An aspartate on a loop of the target, with other acidic residues close by, marks the site where this nanobody is modelled. Two helical stretches and a short strand complete the surface. The target is a cyanobacterial protein containing a polymerase nucleotidyl transferase domain. Every structure and effect described here is a prediction, and none rests on a binding measurement.

Target sequence: MEGSCPPTTSTVAAIRRRKRDQRIVLLRQQASALLMDHPNAHLWLFGSWARGDWDAFSDVDLLAIAPSRGEANRLAEAVLEAGMADDVLALSDQEWQERRTGDDPYWRAIGRDALRLSQP

Starting nanobody: QVQLVESGGGLVQAGGSLRLSCAASGRTFLLKAVGWFRQAQGKEREFVATISLRDGSTYYTNSVKGRFTISRDDATNTVYLQMNSLKPEDTAIYYCAAFYSARFLYRISELDVNYWGQGTQVTVSS

Backbone model:
């Protein structure tokens, strides 16, 4: 047992990194199961969990991406019904690509930080 | 899926009031926000107001602040837009919109809308 020395900042960072990685592994497992019924669709994590600046109260924010808006809406419904996320943005493939590369700095930041949960 | 039905539109003189209703049915428990857009003849559809179903926060476009109030009745799954001090410039088709996300209510876009209603006409005569 280490003596009375409190955890260092690097020890806290390691614990946080492991908790984030565990959450992402769980999200990827959930995404894999959910996407069996949604061909050509994908899920992306964004927000604080994707950036790494999460806390215990942070929402799980997902992007539901599919070839059409209708398909993306159906995936978003499935995500919400499964309790996988607190908020879901539904976009077609084209809409996602346009937002990631467009001139809205907020969407460009999401595109930089987003983490794919589905297989490429 | 969610269905949205608007009502309450009509003809009113400038300075008058109207109350629009949006009744939601279907899988409404999934919705995170509801709002209103409008489209005047020859113009792009524009954001008017939204309300978050998570915490009740409301957002308005600048031209309607102080005149329009968005509210909800959870018992009837109905959202209202109270429009006071109406101006000829408020003449438009008003559309109810429903959202699976409340993240962008302060900078709302048509792209964020998951379901649209059919629209109800509001005409304000001078």

Numbering is sequential along each chain, with no antibody scheme. Mutated residues are always the binder's, and the residues they touch are the target's. Each mutant is made from, and compared with, the working design, the best one so far.

What happens with arginine in place of Tyr100 and glycine in place of both Ser101 and Arg107? In this CDR3 loop, Tyr100 rests on the target's Ala76, Glu77 and Leu80, Ser101 hydrogen-bonds to Asp87, and Arg107 pairs with Asp104. Predicted affinity decreases sharply. No reliable pose emerges, perhaps because several anchors vanish together.

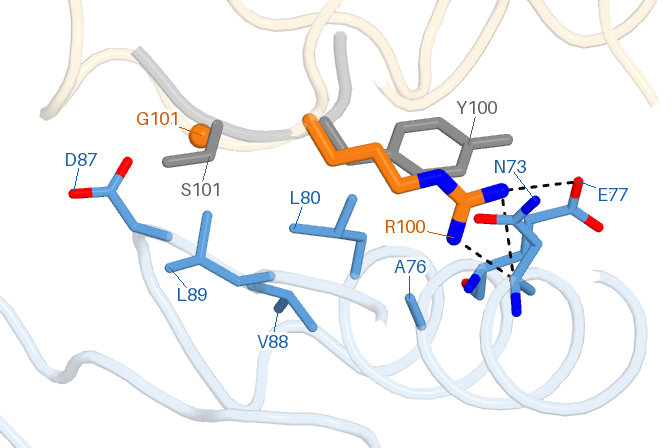
Arginine at 100 and glycine at 101 near the target's Glu77, Leu80 and Asp87, with old side chains gray, new ones orange and target residues blue. These views use one predicted model apiece and draw its polar contacts as dashes; a bond that most other predictions lack is treated as absent in the text.

How does the starting design respond to methionine in place of Ser101 and tyrosine in place of Asp112? The serine bonds to Asp87, while the aspartate only grazes Arg99 and Trp107. This mutant outperforms in silico and becomes the working design. Met101 lies along the target's Asp87, Val88 and Leu89, and Tyr112 meets Leu89 and Trp107, so added nonpolar contact probably helps.

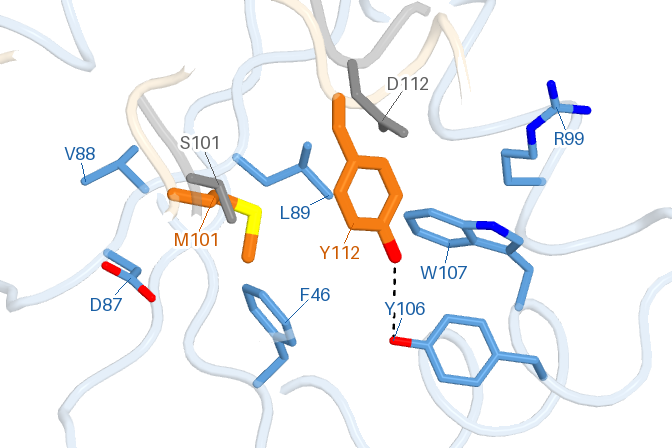
Methionine at 101 and tyrosine at 112 with the target's Asp87, Leu89 and Trp107.

What about leucine in place of Arg103 and aspartate in place of Tyr112? The arginine forms salt bridges with Asp59, Asp61 and Asp87, and the tyrosine covers Leu89 and Trp107. The mutant is predicted to bind much more weakly. Leu103 finds no lasting partner and Asp112 keeps only Leu89. Lost charge pairing and lost aromatic packing could both matter.

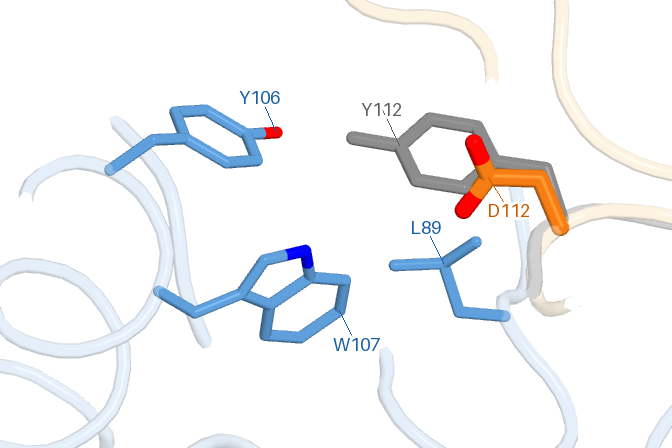
Aspartate at 112 with the target's Leu89, Tyr106 and Trp107.

What follows from valine in place of Arg54 and tyrosine in place of Glu110? Arg54, in CDR2, pairs with Asp59 and Asp87, whereas Glu110 hardly reaches Arg69. The change is predicted to be strongly deleterious. Neither new residue holds a contact, and removing a positive charge beside the aspartates is a plausible cause.

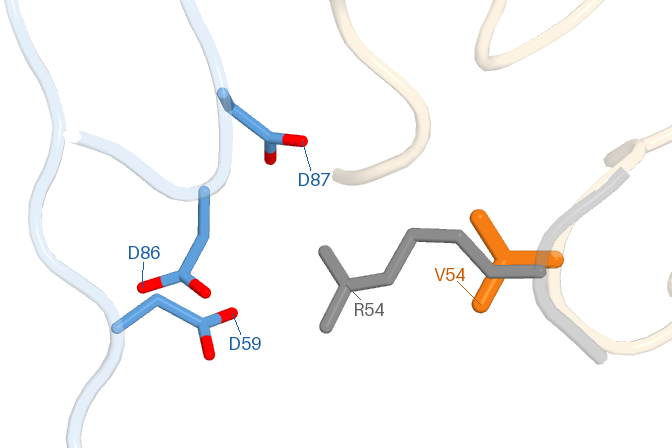
Valine at 54 with the target's Asp59, Asp86 and Asp87.

What is the effect of serine in place of Met101, lysine in place of Arg103 and proline in place of Leu105? Met101 lies along Asp87 to Leu89, Arg103 bridges the aspartates, and Leu105 has no stable contact. Predicted affinity increases, and all three mutations are kept. Ser101 regains its hydrogen bond, Lys103 pairs with Asp59 and Asp61, and Pro105 touches the target's Tyr106. Proline may also stiffen the loop, but the contributions cannot be separated.

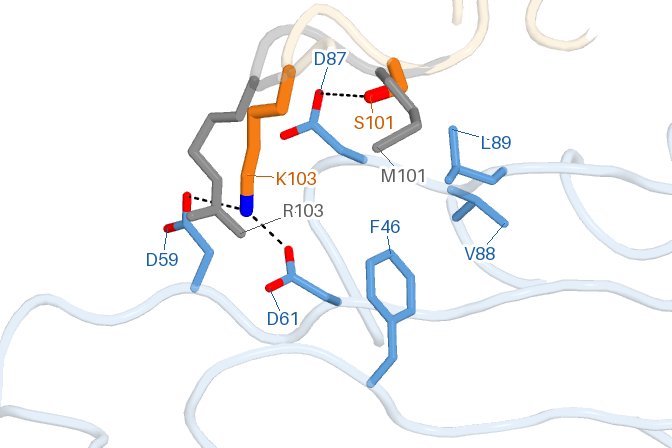
Lysine at 103 and serine at 101 with the target's Asp59, Asp61 and Asp87.

How do threonine in place of Ser101, aspartate in place of Ala102 and alanine in place of Leu111 fare? The first two originals hydrogen-bond to Asp87, and the leucine nestles among Leu91, Glu95, Arg99 and Trp107. By the model, this mutant is far less likely to bind. Thr101 keeps its bond, but Asp102 brings negative charge beside Asp87, and Ala111 reaches only Arg99. Repulsion and an underfilled pocket are the likely costs.

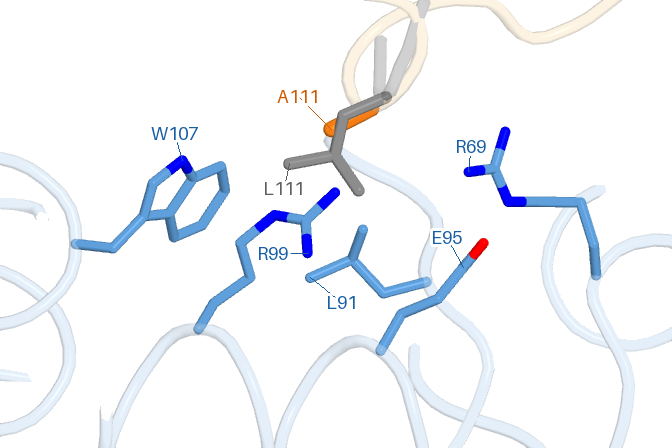
Alanine at 111 with the target's Leu91, Glu95, Arg99 and Trp107.

What comes of proline in place of Leu30, glycine in place of Arg107 and glutamine in place of Asn114? Leu30, in CDR1, rests on Glu77, Leu80 and Glu81, Arg107 now has no regular partner, and Asn114 bonds to Asn73. The mutant underperforms badly in silico. Pro30 loses Glu81, Gln114 switches to Arg69 and Ala90, and the binder's Tyr100 sheds contacts, suggesting a disturbed fit along the helix.

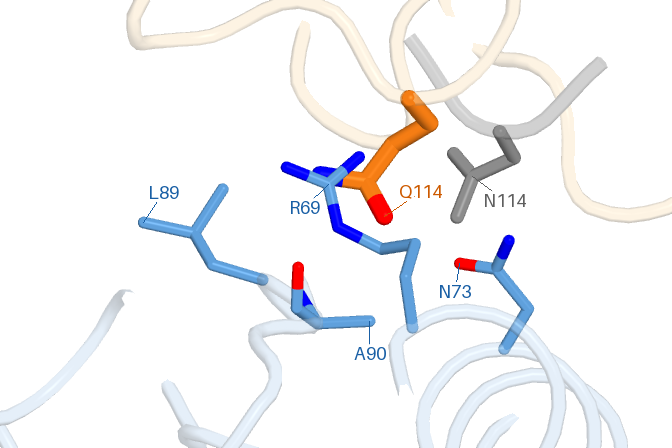
Glutamine at 114 with the target's Arg69, Asn73 and Ala90.

What do asparagine in place of Ser52 and isoleucine in place of Leu111 do? Ser52 has no consistent target contact, while Leu111 fills its pocket and bonds to Arg69 through its backbone. The mutant is predicted to bind more tightly and becomes the working design. Ile111 keeps the same partners and Asn52 gains none, so the contacts do not explain the improvement.

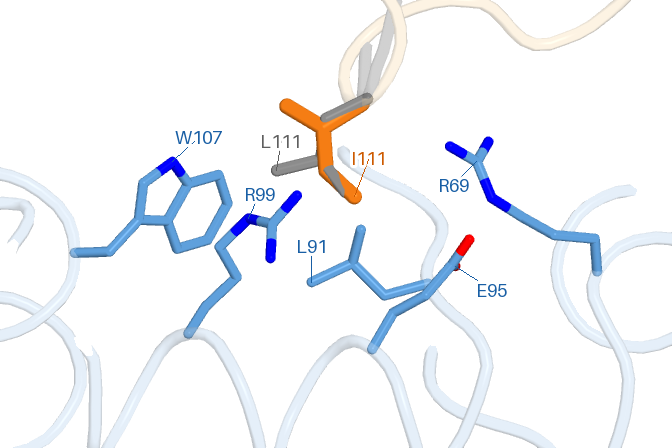
Isoleucine at 111 with the target's Arg69, Leu91, Arg99 and Trp107.

And histidine in place of Ser101, leucine in place of Ile111 and aspartate in place of Tyr115? Ser101 touches Asp87, Ile111 occupies the pocket, and Tyr115 leans on Asn73 and bonds to Glu77. Predicted affinity decreases greatly. His101 adds Leu89, but Asp115 disengages and Leu111 keeps only its backbone bond. Leucine fitted this pocket earlier, so the other mutations may be displacing it.

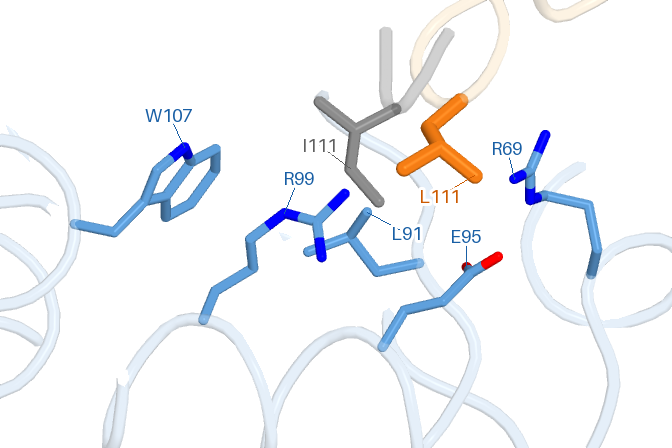
Leucine at 111 with the target's Arg69, Leu91, Arg99 and Trp107.

What results from leucine in place of both Tyr100 and Pro105, with asparagine in place of Tyr115? Both tyrosines hydrogen-bond to Glu77, and the proline touches the target's Tyr106. The combination is predicted to be highly deleterious. Leu100 still packs against the helix, but both bonds to Glu77 disappear, as do the backbone bond from position 100 to Val88 and the contact at 105. Packing alone appears insufficient.

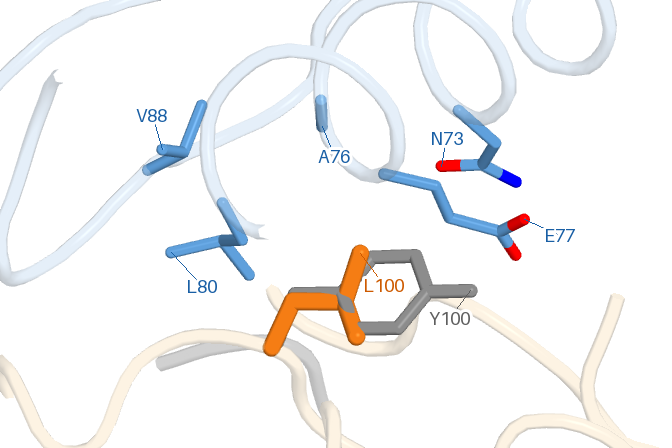
Leucine at 100 with the target's Ala76, Glu77, Leu80 and Val88.

How does the model treat glutamate in place of Pro105 and isoleucine in place of Val113? Pro105 contacts the target's Tyr106, and the Val113 backbone bonds to Arg69. It finds the mutant much less likely to bind. Ile113 preserves the bond, while Glu105 has no steady partner. Losing proline's packing and rigidity may contribute, though so small a contact change explains little.

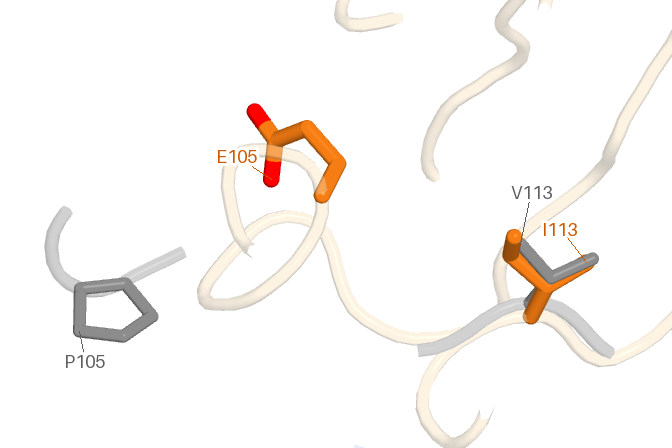
Glutamate at 105 and isoleucine at 113, with the old binder overlaid on the new pose and no target residue near enough to draw.

What happens with proline in place of Ile111 and lysine in place of Asn114? The isoleucine fills the pocket by Trp107, and the asparagine hydrogen-bonds to Asn73. The mutant underperforms by a wide margin in silico. Pro111 gives up the pocket packing, and Lys114 loses the bonds to Asn73 while approaching Arg69, which probably repels it.

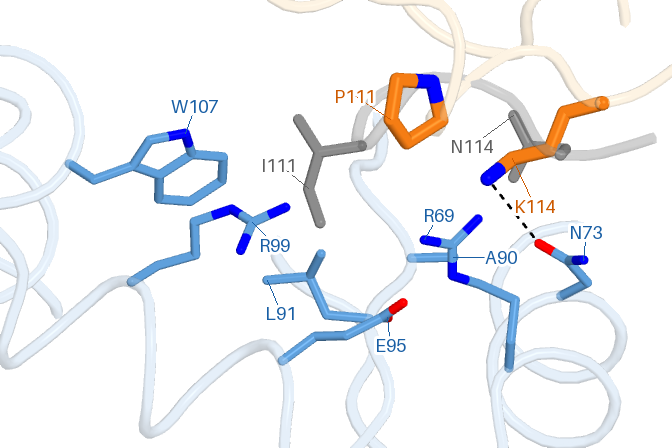
Proline at 111 and lysine at 114 with the target's Arg69, Asn73 and Trp107.

What about arginine in place of Asn114 and tryptophan in place of Tyr115? The originals hydrogen-bond to Asn73 and Glu77, respectively. Binding is predicted to be far weaker. Arg114 gains a salt bridge with Glu77, but those hydrogen bonds are lost and Trp115 merely brushes Glu77. The new charge pair seemingly cannot replace a close polar fit.

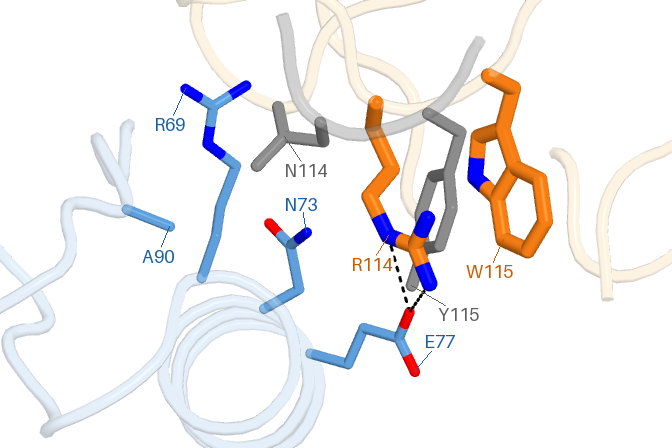
Arginine at 114 and tryptophan at 115 with the target's Arg69, Asn73 and Glu77.

What follows from tyrosine in place of Lys32 and tryptophan in place of Tyr100? Lys32, in CDR1, bonds to the Asp86 backbone, and Tyr100 links the helix with Val88. Predicted affinity decreases steeply. The model settles on no trustworthy pose, so crowding by the larger rings is only a guess.

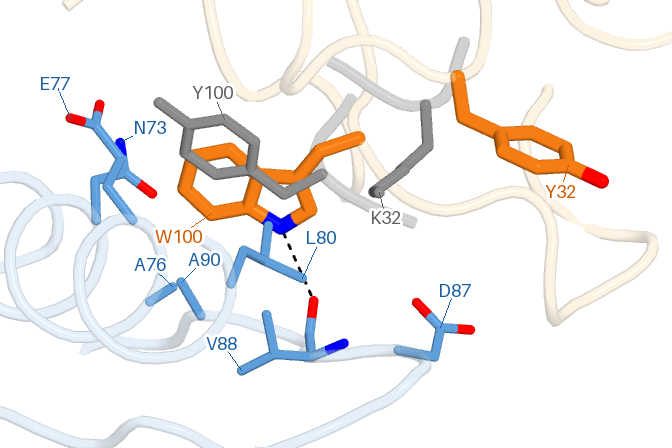
Tryptophan at 100 and tyrosine at 32 with the target's Glu77, Leu80, Asp87 and Val88.

How do methionine in place of Leu30, valine in place of Ala102 and valine in place of Ile111 fare? Leu30 rests on the helix, the Ala102 backbone bonds to Asp87, and Ile111 fills the pocket. Together they are predicted to be very deleterious. Met30 and Val102 keep their predecessors' contacts, but Val111 packs only against Arg99. As with alanine, the side chain may be too short.

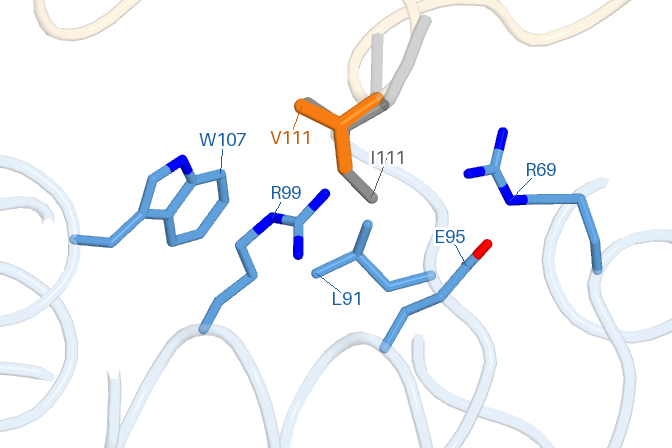
Valine at 111 with the target's Leu91, Glu95, Arg99 and Trp107.

What do histidine in place of Phe29 and lysine in place of Ala102 do? Phe29, in CDR1, skims Glu81, and Ala102 bonds to Asp87 through its backbone. The mutant is predicted to bind more weakly. His29 also skims Glu81, and Lys102 adds a salt bridge with Asp87, but the binder's Lys32 loses Asp86. The added charge may come at the expense of that bond.

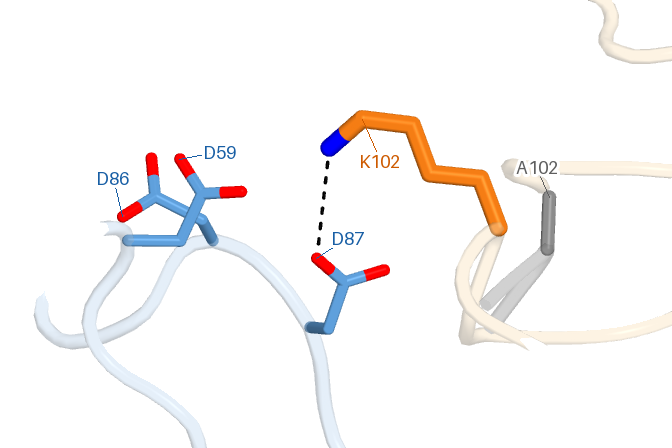
Lysine at 102 with the target's Asp59, Asp86 and Asp87.

What comes of tyrosine in place of Phe29 and aspartate in place of Leu30? Phe29 scarcely contacts Glu81, while Leu30 packs against Glu77, Leu80 and Glu81. By the model, binding becomes far less likely. Tyr29 has no lasting contact, and Asp30 keeps Leu80 but sits near Glu81, where like charges probably repel.

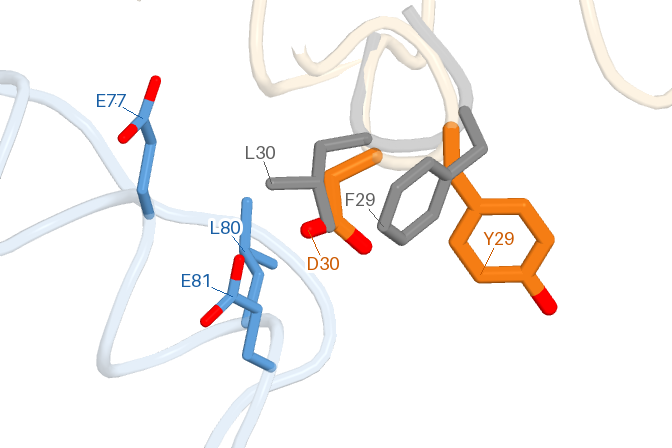
Aspartate at 30 and tyrosine at 29 with the target's Glu77, Leu80 and Glu81.

The best design overall is the working design that carries Asn52, Lys103, Pro105, Ile111 and Tyr112. It far outperforms the starting nanobody in silico, and its interface is predicted with confidence.

Final nanobody: QVQLVESGGGLVQAGGSLRLSCAASGRTFLLKAVGWFRQAQGKEREFVATINLRDGSTYYTNSVKGRFTISRDDATNTVYLQMNSLKPEDTAIYYCAAFYSAKFPYRISEIYVNYWGQGTQVTVSS

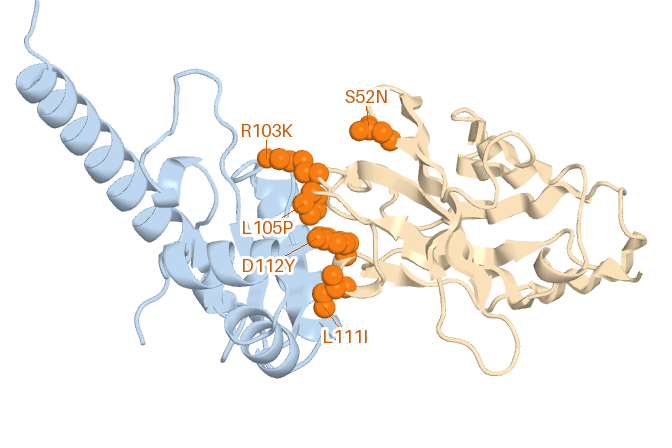
The final complex, with the target pale blue, the binder pale orange and side chains that differ from the start as orange spheres.

For this target, the predictions favor a positive side chain at binder position 103, facing the target's Asp59 and Asp61, with Lys32 reaching the Asp86 backbone and a small Ala102 beside Asp87. Along the target's acidic helix, they favor nonpolar Leu30, Arg27 paired with Glu81, tyrosines at 100 and 115 bonded to Glu77, and Asn114 matched to Asn73. Near the target's Trp107, they favor isoleucine or leucine at 111, an aromatic ring at 112 and proline at 105 against the target's Tyr106.

The predictions disfavor negative charge at binder positions 30 and 102, longer side chains at 114, smaller ones at 111, and replacing either tyrosine that bonds to Glu77. An extra salt bridge does not guarantee a predicted gain. Because every mutant combines mutations, each single-position preference remains an inference.